# Designing a minibinder against an antibiotic biosynthesis monooxygenase

The target was an antibiotic biosynthesis monooxygenase from Nitrososphaerota.

Target sequence: MFVAIVEIVLKDEKKDDFKTWITDSNKTLSKFDGFVSRRLLESRDGGNRIMVEFKDMESFQKMHSSPEHSKFASEIGQFMAQPPQRNFFQVVAE

Starting binder sequence: SLEEVFIISPALYDLIQRIYFSKRDYYEKKVKSKKKAKKKEKKVQKLFAFLLKLYTIFVQKLLKKAQ

Structure prediction before any mutation:
């Protein structure tokens, strides 16, 4: 399992629109080979993270370099107050 | 190699995002009118979409070479 955790800061007025955007775009993303999940998380203090899971790094990279992802990537920045921060992980225990 | 692609591609994507946010923030400061600000935002959005298409093409070529 390959995991990307994206730390985001949403514009306050865009938070509800972003939840809808994630739900809608997941319909397309879930069709990629190796897709496991993509979830928008909210901490107790209101901070947000996106947790993305794929079978492996190769399947993630194929999705990430796709035309479908290019479209979503061009749209996602409108919701953000600042650049997202990404970190990548391999699942080593379950 | 495939490993080199996974090092290079996230860095390139992050750079393109930084360009987008830098230009968006610049025009948000400079433009006072809501109507003019919305027009500039659309222009910045089009530039970002173009850079992402180039990113997609470049990374796909790198992946083919790594095979």
């Amino acid at each position: 399992m390959f995991v990307a955790i994206v730390e985001i800061v949403l514009k306050d007025e865009k938070k509800d629109d972003f939840k809808t955007w994630i739900t809608d775009s997941n319909k397309t993303l879930s069709k990629f080979d190796g897709f496991v999940s993509r979830r928008l998380l909210e901490s107790r203090d209101g901070g947000n993270r996106i947790m993305v899971e794929f079978k492996d790094m190769e399947s993630f990279q194929k999705m990430h370099s796709s035309p479908e992802h290019s479209k979503f990537a061009s749209e996602i920045g409108q919701f953000m107050a600042q650049p997202p921060q990404r970190n990548f992980f391999q699942v080593v225990a379950e | 190699s495939l490993e080199e692609v996974f090092i290079i591609s996230p860095a390139l994507y992050d750079l393109i995002q930084r360009i987008y946010f830098s230009k968006r923030d610049y025009y948000e400061k400079k433009v006072k009118s809501k109507k003019k600000a919305k027009k500039k935002e659309k222009k910045v959005q089009k530039l970002f979409a173009f850079l992402l298409k180039l990113y997609t093409i470049f990374v796909q070529k790198l992946l083919k070479k790594a095979q």

Every structure and every verdict on binding here came from calculation, not from experiment.

## The middle of the two helices

The first trial made the replacement L52->R in the binder's second helix, where the leucine rested against the target's A73 and S74. Predicted affinity fell, and the starting sequence remained the working design. The model could not place the variant reliably, so we can only infer that a long, charged side chain was a poor match for these small residues.

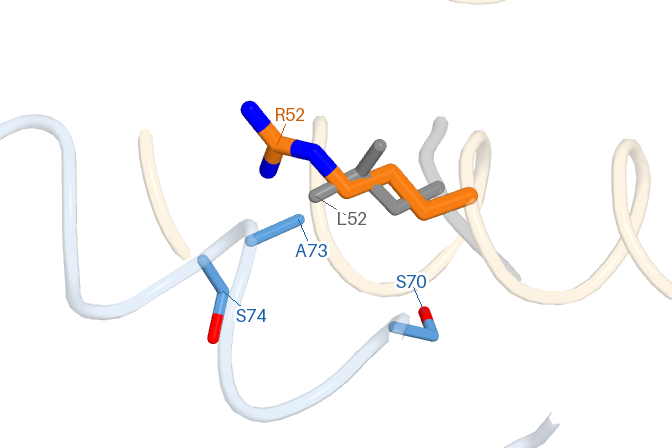
L52->R beside target S70, A73 and S74, with the old side chain in gray, the new one in orange and the target's residues in blue. Here and below, any dashes link polar atoms that lie close in one sampled model; the text follows the consensus of the predictions, so the two can differ.

Trial 2 combined F21->N, K53->Y and T56->Y. On the first helix, F21 covered the target's M80, Q82, P83 and P84; on the second, K53 grazed target S70 and T56 met target S65 and S66. Computed binding went down sharply, and no trustworthy complex emerged. Taking a ring off a methionine and proline surface was plausibly costly, but either tyrosine could have contributed.

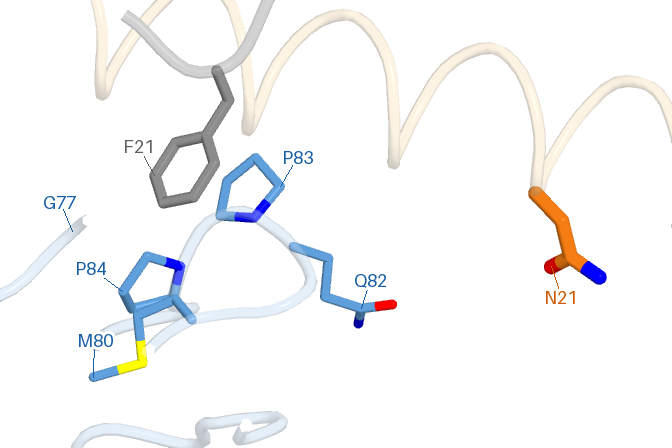
F21->N, laid onto the earlier design's pose, near target M80, Q82, P83 and P84.

Next came Q17->F, at a first-helix glutamine that lay against the target's P84. Predicted affinity rose, and this became the working design. The ring kept that contact and also reached target I76, probably burying nonpolar surface better than an amide could. Farther away, binder L2 picked up target M57, and binder F6 gained target F2 and F88.

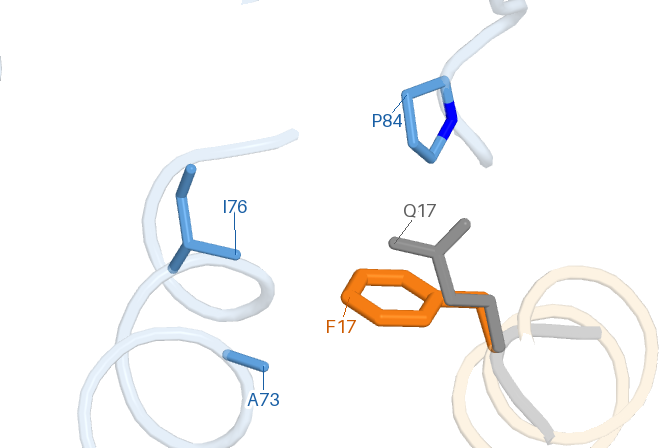
Q17->F among target A73, I76 and P84.

Trial 4 tested K53->L, where the lysine only brushed the target's S70. The calculation disfavored it. Leucine was just as marginal there, while binder L2 lost target M57 and binder L63 lost target K62. The local contacts did not explain the result.

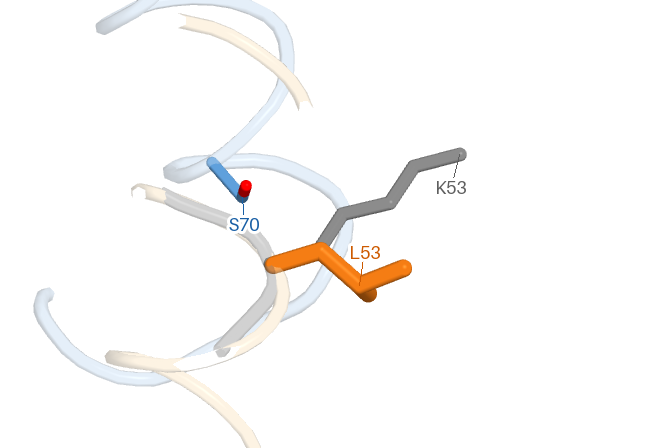
K53->L next to target S70.

## Around the target's R86 and the neighboring helices

Trial 5 brought together P10->D, Y13->F and L47->F. P10 sat against the target's F88, Y13 nestled among its H64, H69, A73 and R86, and L47 had no lasting partner. Computed binding went up, and all three replacements entered the working design.

D10 stayed against target F88 and added a salt bridge and a backbone hydrogen bond with target R86, which lost its salt bridge to binder D14. F13 kept the tyrosine's neighbors, and F47 stayed off the target. The new charge pairing may have helped, as may removing a hydroxyl from a packed site, but neither was tested alone.

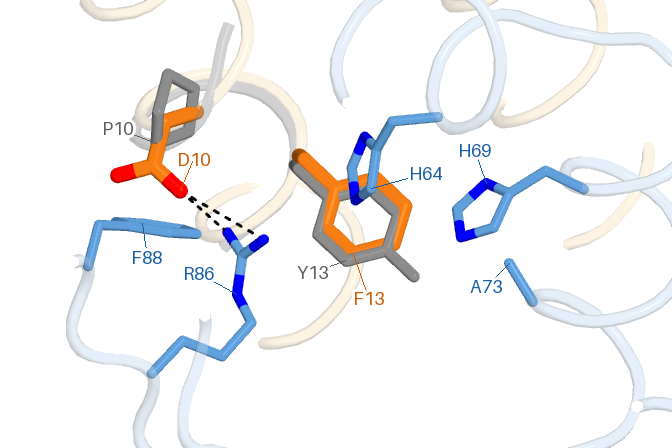
Y13->F and P10->D with target H64, H69, A73, R86 and F88.

In trial 6 the replacements were F17->V, R24->A and E41->K. F17 by now touched target A73, I76 and P84. R24 hydrogen-bonded to the target backbone at G77, M80 and A81, close to the positive charge of target K11, and E41 skimmed target Q78. Predicted affinity was lower. V17 reached only P84, and neither A24 nor K41 held on to the target. Valine was probably too short for its patch, although the other changes clouded that reading.

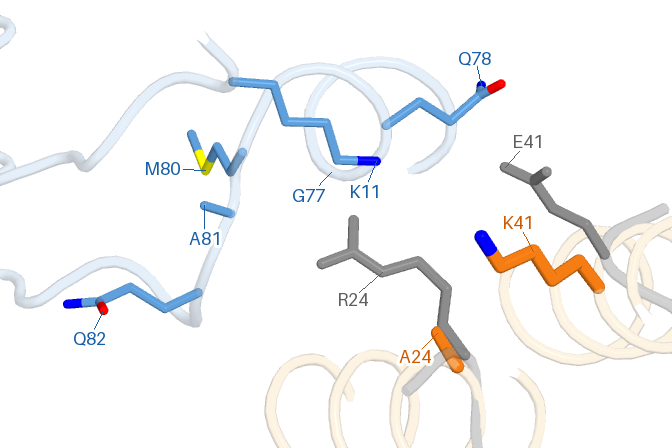
R24->A and E41->K near target K11, G77, Q78, M80 and A81.

Trial 7 made D14->E, L52->Y and L63->V. D14 was at the fringe of target R86, L52 lay on target A73 and S74, and L63 leaned on target Q61. By the model, this variant was much less likely to bind. E14 and V63 made only glancing contact, while Y52 hydrogen-bonded to the target's H64 backbone and H69 and pressed against its H69, S70 and A73. Notice that binder F13 lost H69 and A73 at the same time: the bulky tyrosine may have won its contacts by displacing a neighbor.

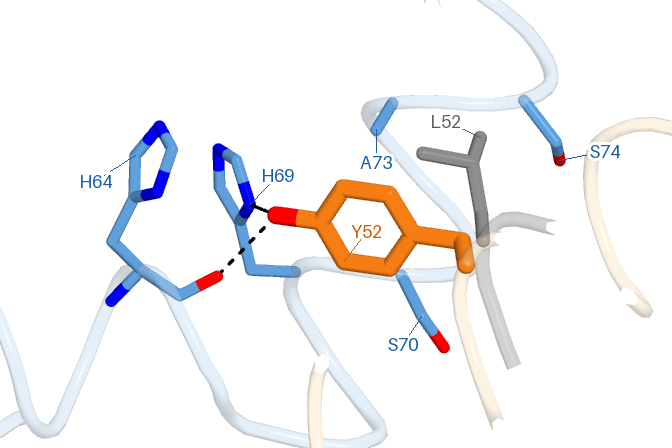
L52->Y with target H64, H69, S70, A73 and S74.

Then came D10->W, F13->Q and Q45->D. D10 paired with target R86, F13 filled the site between that arginine and target H64, H69 and A73, and Q45 engaged target Q78 and the S74 backbone. Predicted affinity fell steeply. W10 lay against R86 and F88 with no salt bridge, Q13 hydrogen-bonded to H64 and R86, and D45 lost touch. The new contacts apparently could not repay the lost ring packing and charge pairing, though the blame could not be divided.

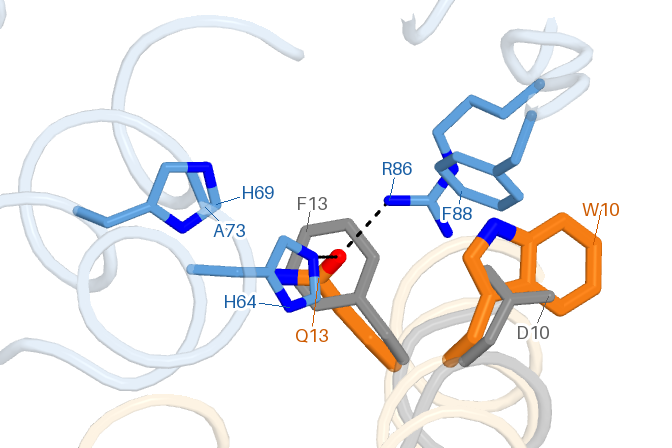
F13->Q and D10->W among target H64, H69, A73, R86 and F88.

## The two ends of the first helix

Trial 9 was L2->M, at a leucine touching the target's E58. Computed binding was essentially unchanged, so the working design kept its leucine. Methionine met the same residue, suggesting that either nonpolar chain could serve here.

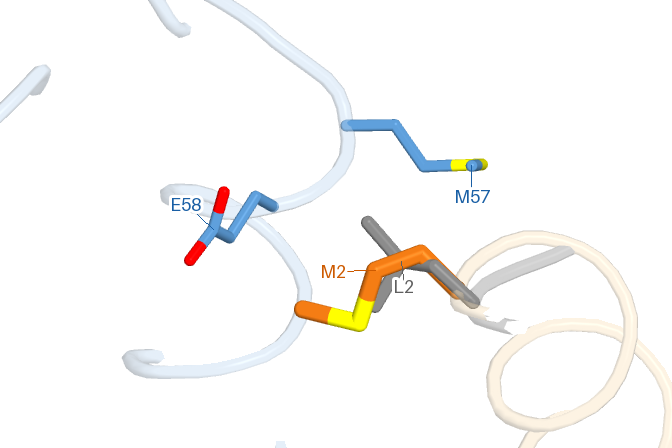
L2->M beside target M57 and E58.

Trial 10 replaced three rings through F6->Q, F21->M and F48->Q. F6 had contacted target F2, M57, F60 and F88; F21, the target loop from M80 to P84; and F48, target A73 and S74. Predicted affinity held about level, and none of the replacements was kept. Q6 retained target F2 and hydrogen-bonded to target Q61, M21 covered target G77, M80, Q82 and P83, and Q48 made only faint contact. Methionine probably preserved the nonpolar cover on the loop, although gains and losses could also have canceled.

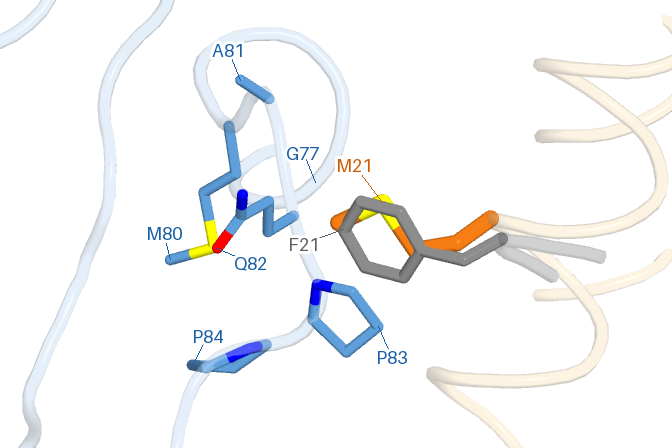
F21->M against target G77, M80, Q82, P83 and P84.

What about F6->Y, F21->N and R24->F? F6 occupied the target's aromatic cluster, F21 lay on its proline-containing loop, and R24 bonded to its backbone nearby. The calculation strongly disfavored this combination and gave it no dependable placement. Both variants carrying N21 had now fared this way, which cast suspicion on a short polar residue there without isolating it.

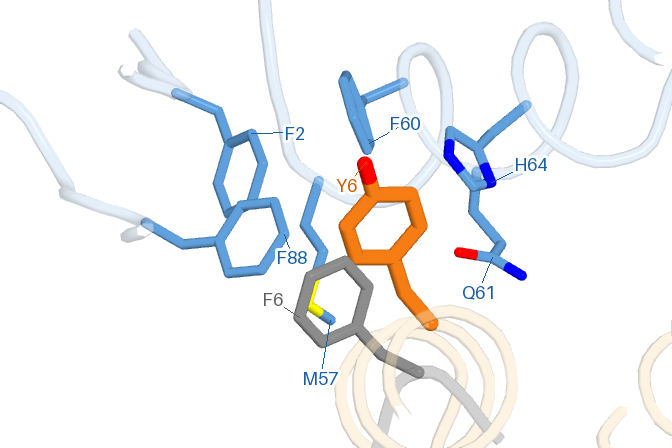
F6->Y, laid onto the earlier design's pose, with target F2, M57, F60, Q61 and F88.

## Along the target's S70 to Q78, and across to R86

Trial 12 tried K53->H, at the lysine on the edge of target S70. Predicted affinity stayed about the same, and the working design stood. Histidine likewise hardly reached S70, and binder Q45 lost its bond to the target's S74 backbone. Given the earlier leucine result, this position may simply have suited polar residues.

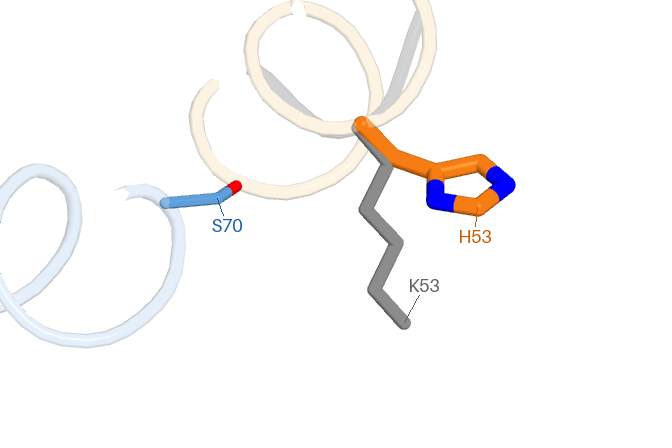
K53->H next to target S70.

In trial 13, Y20->R changed a tyrosine that lay over the target's G77. Computed binding went down a long way. Arginine only skimmed G77 and Q78, while binder Q45 came away from target Q78 and binder F48 from target A73. Glycine leaves the helix backbone exposed, and a broad ring probably covered that spot better than a flexible, charged chain.

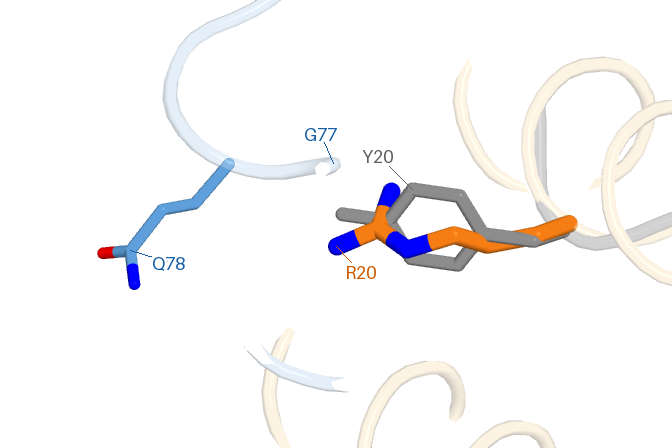
Y20->R over target G77 and Q78.

Trial 14 combined L2->I, D10->T and A49->D. L2 touched target E58, D10 engaged target R86 and F88, and A49 was just within reach of target S74. The calculation had no real preference, and nothing was carried forward. I2 kept E58, T10 kept only F88, and D49 hydrogen-bonded to S74. Binder D14 regained its salt bridge to R86, perhaps standing in for the missing aspartate.

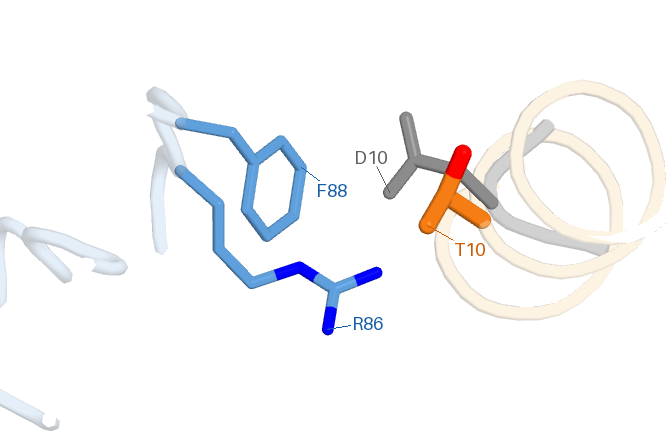
D10->T beside target R86 and F88.

Trial 15 made D10->E, Y20->R and F48->Y, at residues that had met target R86 and F88, target G77, and target A73 and S74, respectively. Predicted affinity was far lower. Yet E10 kept the salt bridge and added target H64, R20 rested on G77, and Y48 gained a hydrogen bond to the A73 backbone. Those contacts did not explain the drop; the likeliest cause was Y20->R, which had been so costly alone.

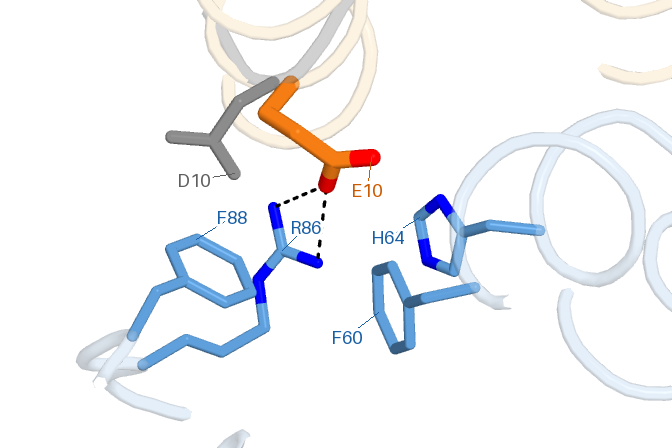
D10->E with target F60, H64, R86 and F88.

Trial 16 made the single replacement F48->H, where the phenylalanine lay across the target's A73 and S74. The calculation favored it, and it joined the working design. Histidine kept only S74, so added contact was not the explanation. A smaller, more polar ring may have been more comfortable beside a serine.

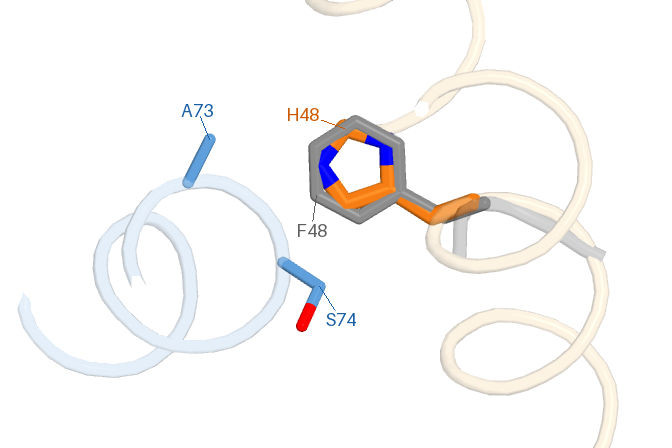
F48->H beside target A73 and S74.

## The flanks, near the target's G77, Q61 and K11

Trial 17 introduced Y20->D, at the ring covering target G77. Predicted affinity fell sharply. Aspartate found no stable partner, binder F21 exchanged target P84 for A81, and binder R24 lost its bond to the G77 backbone. With both charges now disfavored at position 20, the common problem was probably the loss of a broad, neutral ring.

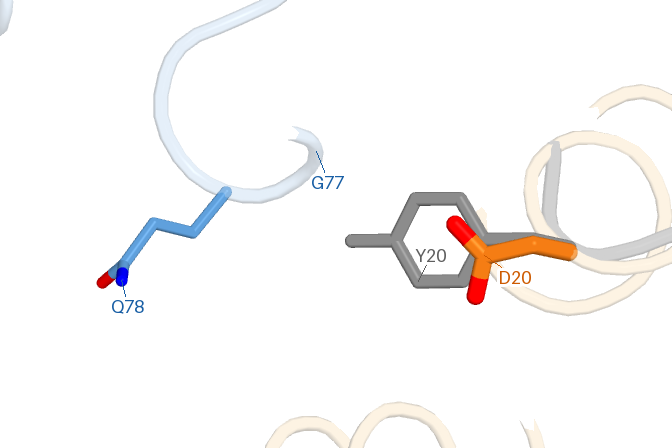
Y20->D near target G77 and Q78.

With S9->A, trial 18 changed a serine that hydrogen-bonded to the target's Q61. Computed binding hardly moved, and the serine stayed. Alanine only grazed Q61, and binder E28 lost its salt bridge to target K11, so neither polar link appeared to contribute much.

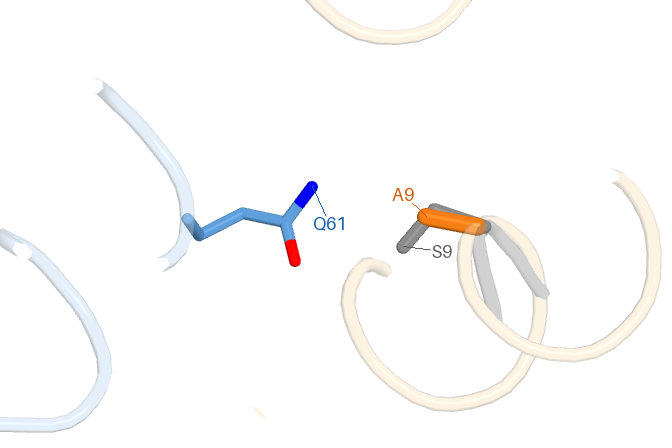
S9->A next to target Q61.

Trial 19 tested R24->L. The arginine bonded to the target backbone at G77, M80 and A81 while sitting near target K11. By the model, the variant was about as likely to bind, and it was not adopted. Leucine made no lasting contact, binder F21 again traded target P84 for A81, and binder E28 parted from K11. Relief of repulsion between the positive charges may have offset the lost bonds. Looking back, this also made the loss of R24 a less likely cause of the fall in trial 6.

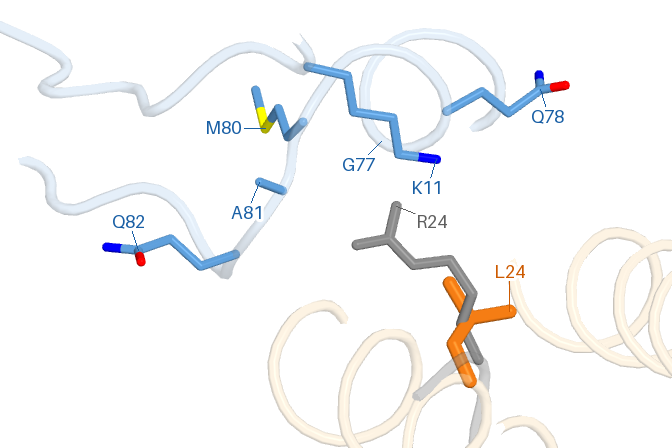
R24->L near target K11, G77, M80 and A81.

## The whole interface

The best design overall was the one from trial 16, carrying P10->D, Y13->F, Q17->F, L47->F and F48->H. Its predicted affinity was far higher than that of the start, and its interface was modelled with confidence.

Final binder sequence: SLEEVFIISDALFDLIFRIYFSKRDYYEKKVKSKKKAKKKEKKVQKFHAFLLKLYTIFVQKLLKKAQ

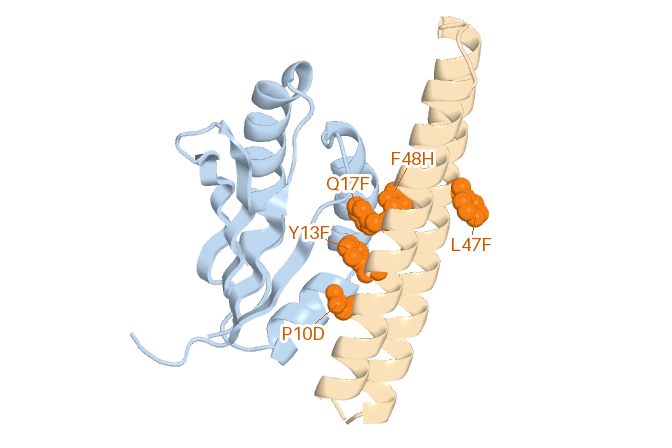
The final complex, with the target in pale blue, the binder in pale orange and side chains that differ from the start as orange spheres.

So what did this target want? Above all, the predictions favored a row of rings on the binder's first helix: F13 among target H64, H69, A73 and R86; F17 on target A73, I76 and P84; Y20 over target G77; and F21 on the target loop from M80 to P84. Single replacements supported F17 and Y20 directly. The evidence for positions 13 and 21 came from combinations, in one of which methionine served at 21.

The predictions also favored designs with an acid facing target R86, supplied by binder D10 or apparently by D14. On the second helix, they preferred leucine at 52 and histidine over phenylalanine at 48. Binder positions 2, 9 and 24 tolerated change, as did 6 in one combination, and F47 had no demonstrated role.

The replacements to avoid, by the model, were arginine or aspartate at 20, arginine at 52 and leucine at 53. Glutamine at 13, valine at 17, asparagine at 21 and tyrosine at 52 were suspect too, though seen only alongside other changes. Extra hydrogen bonds were a poor guide to predicted affinity, which seemed to depend more on keeping the target's central nonpolar surface covered.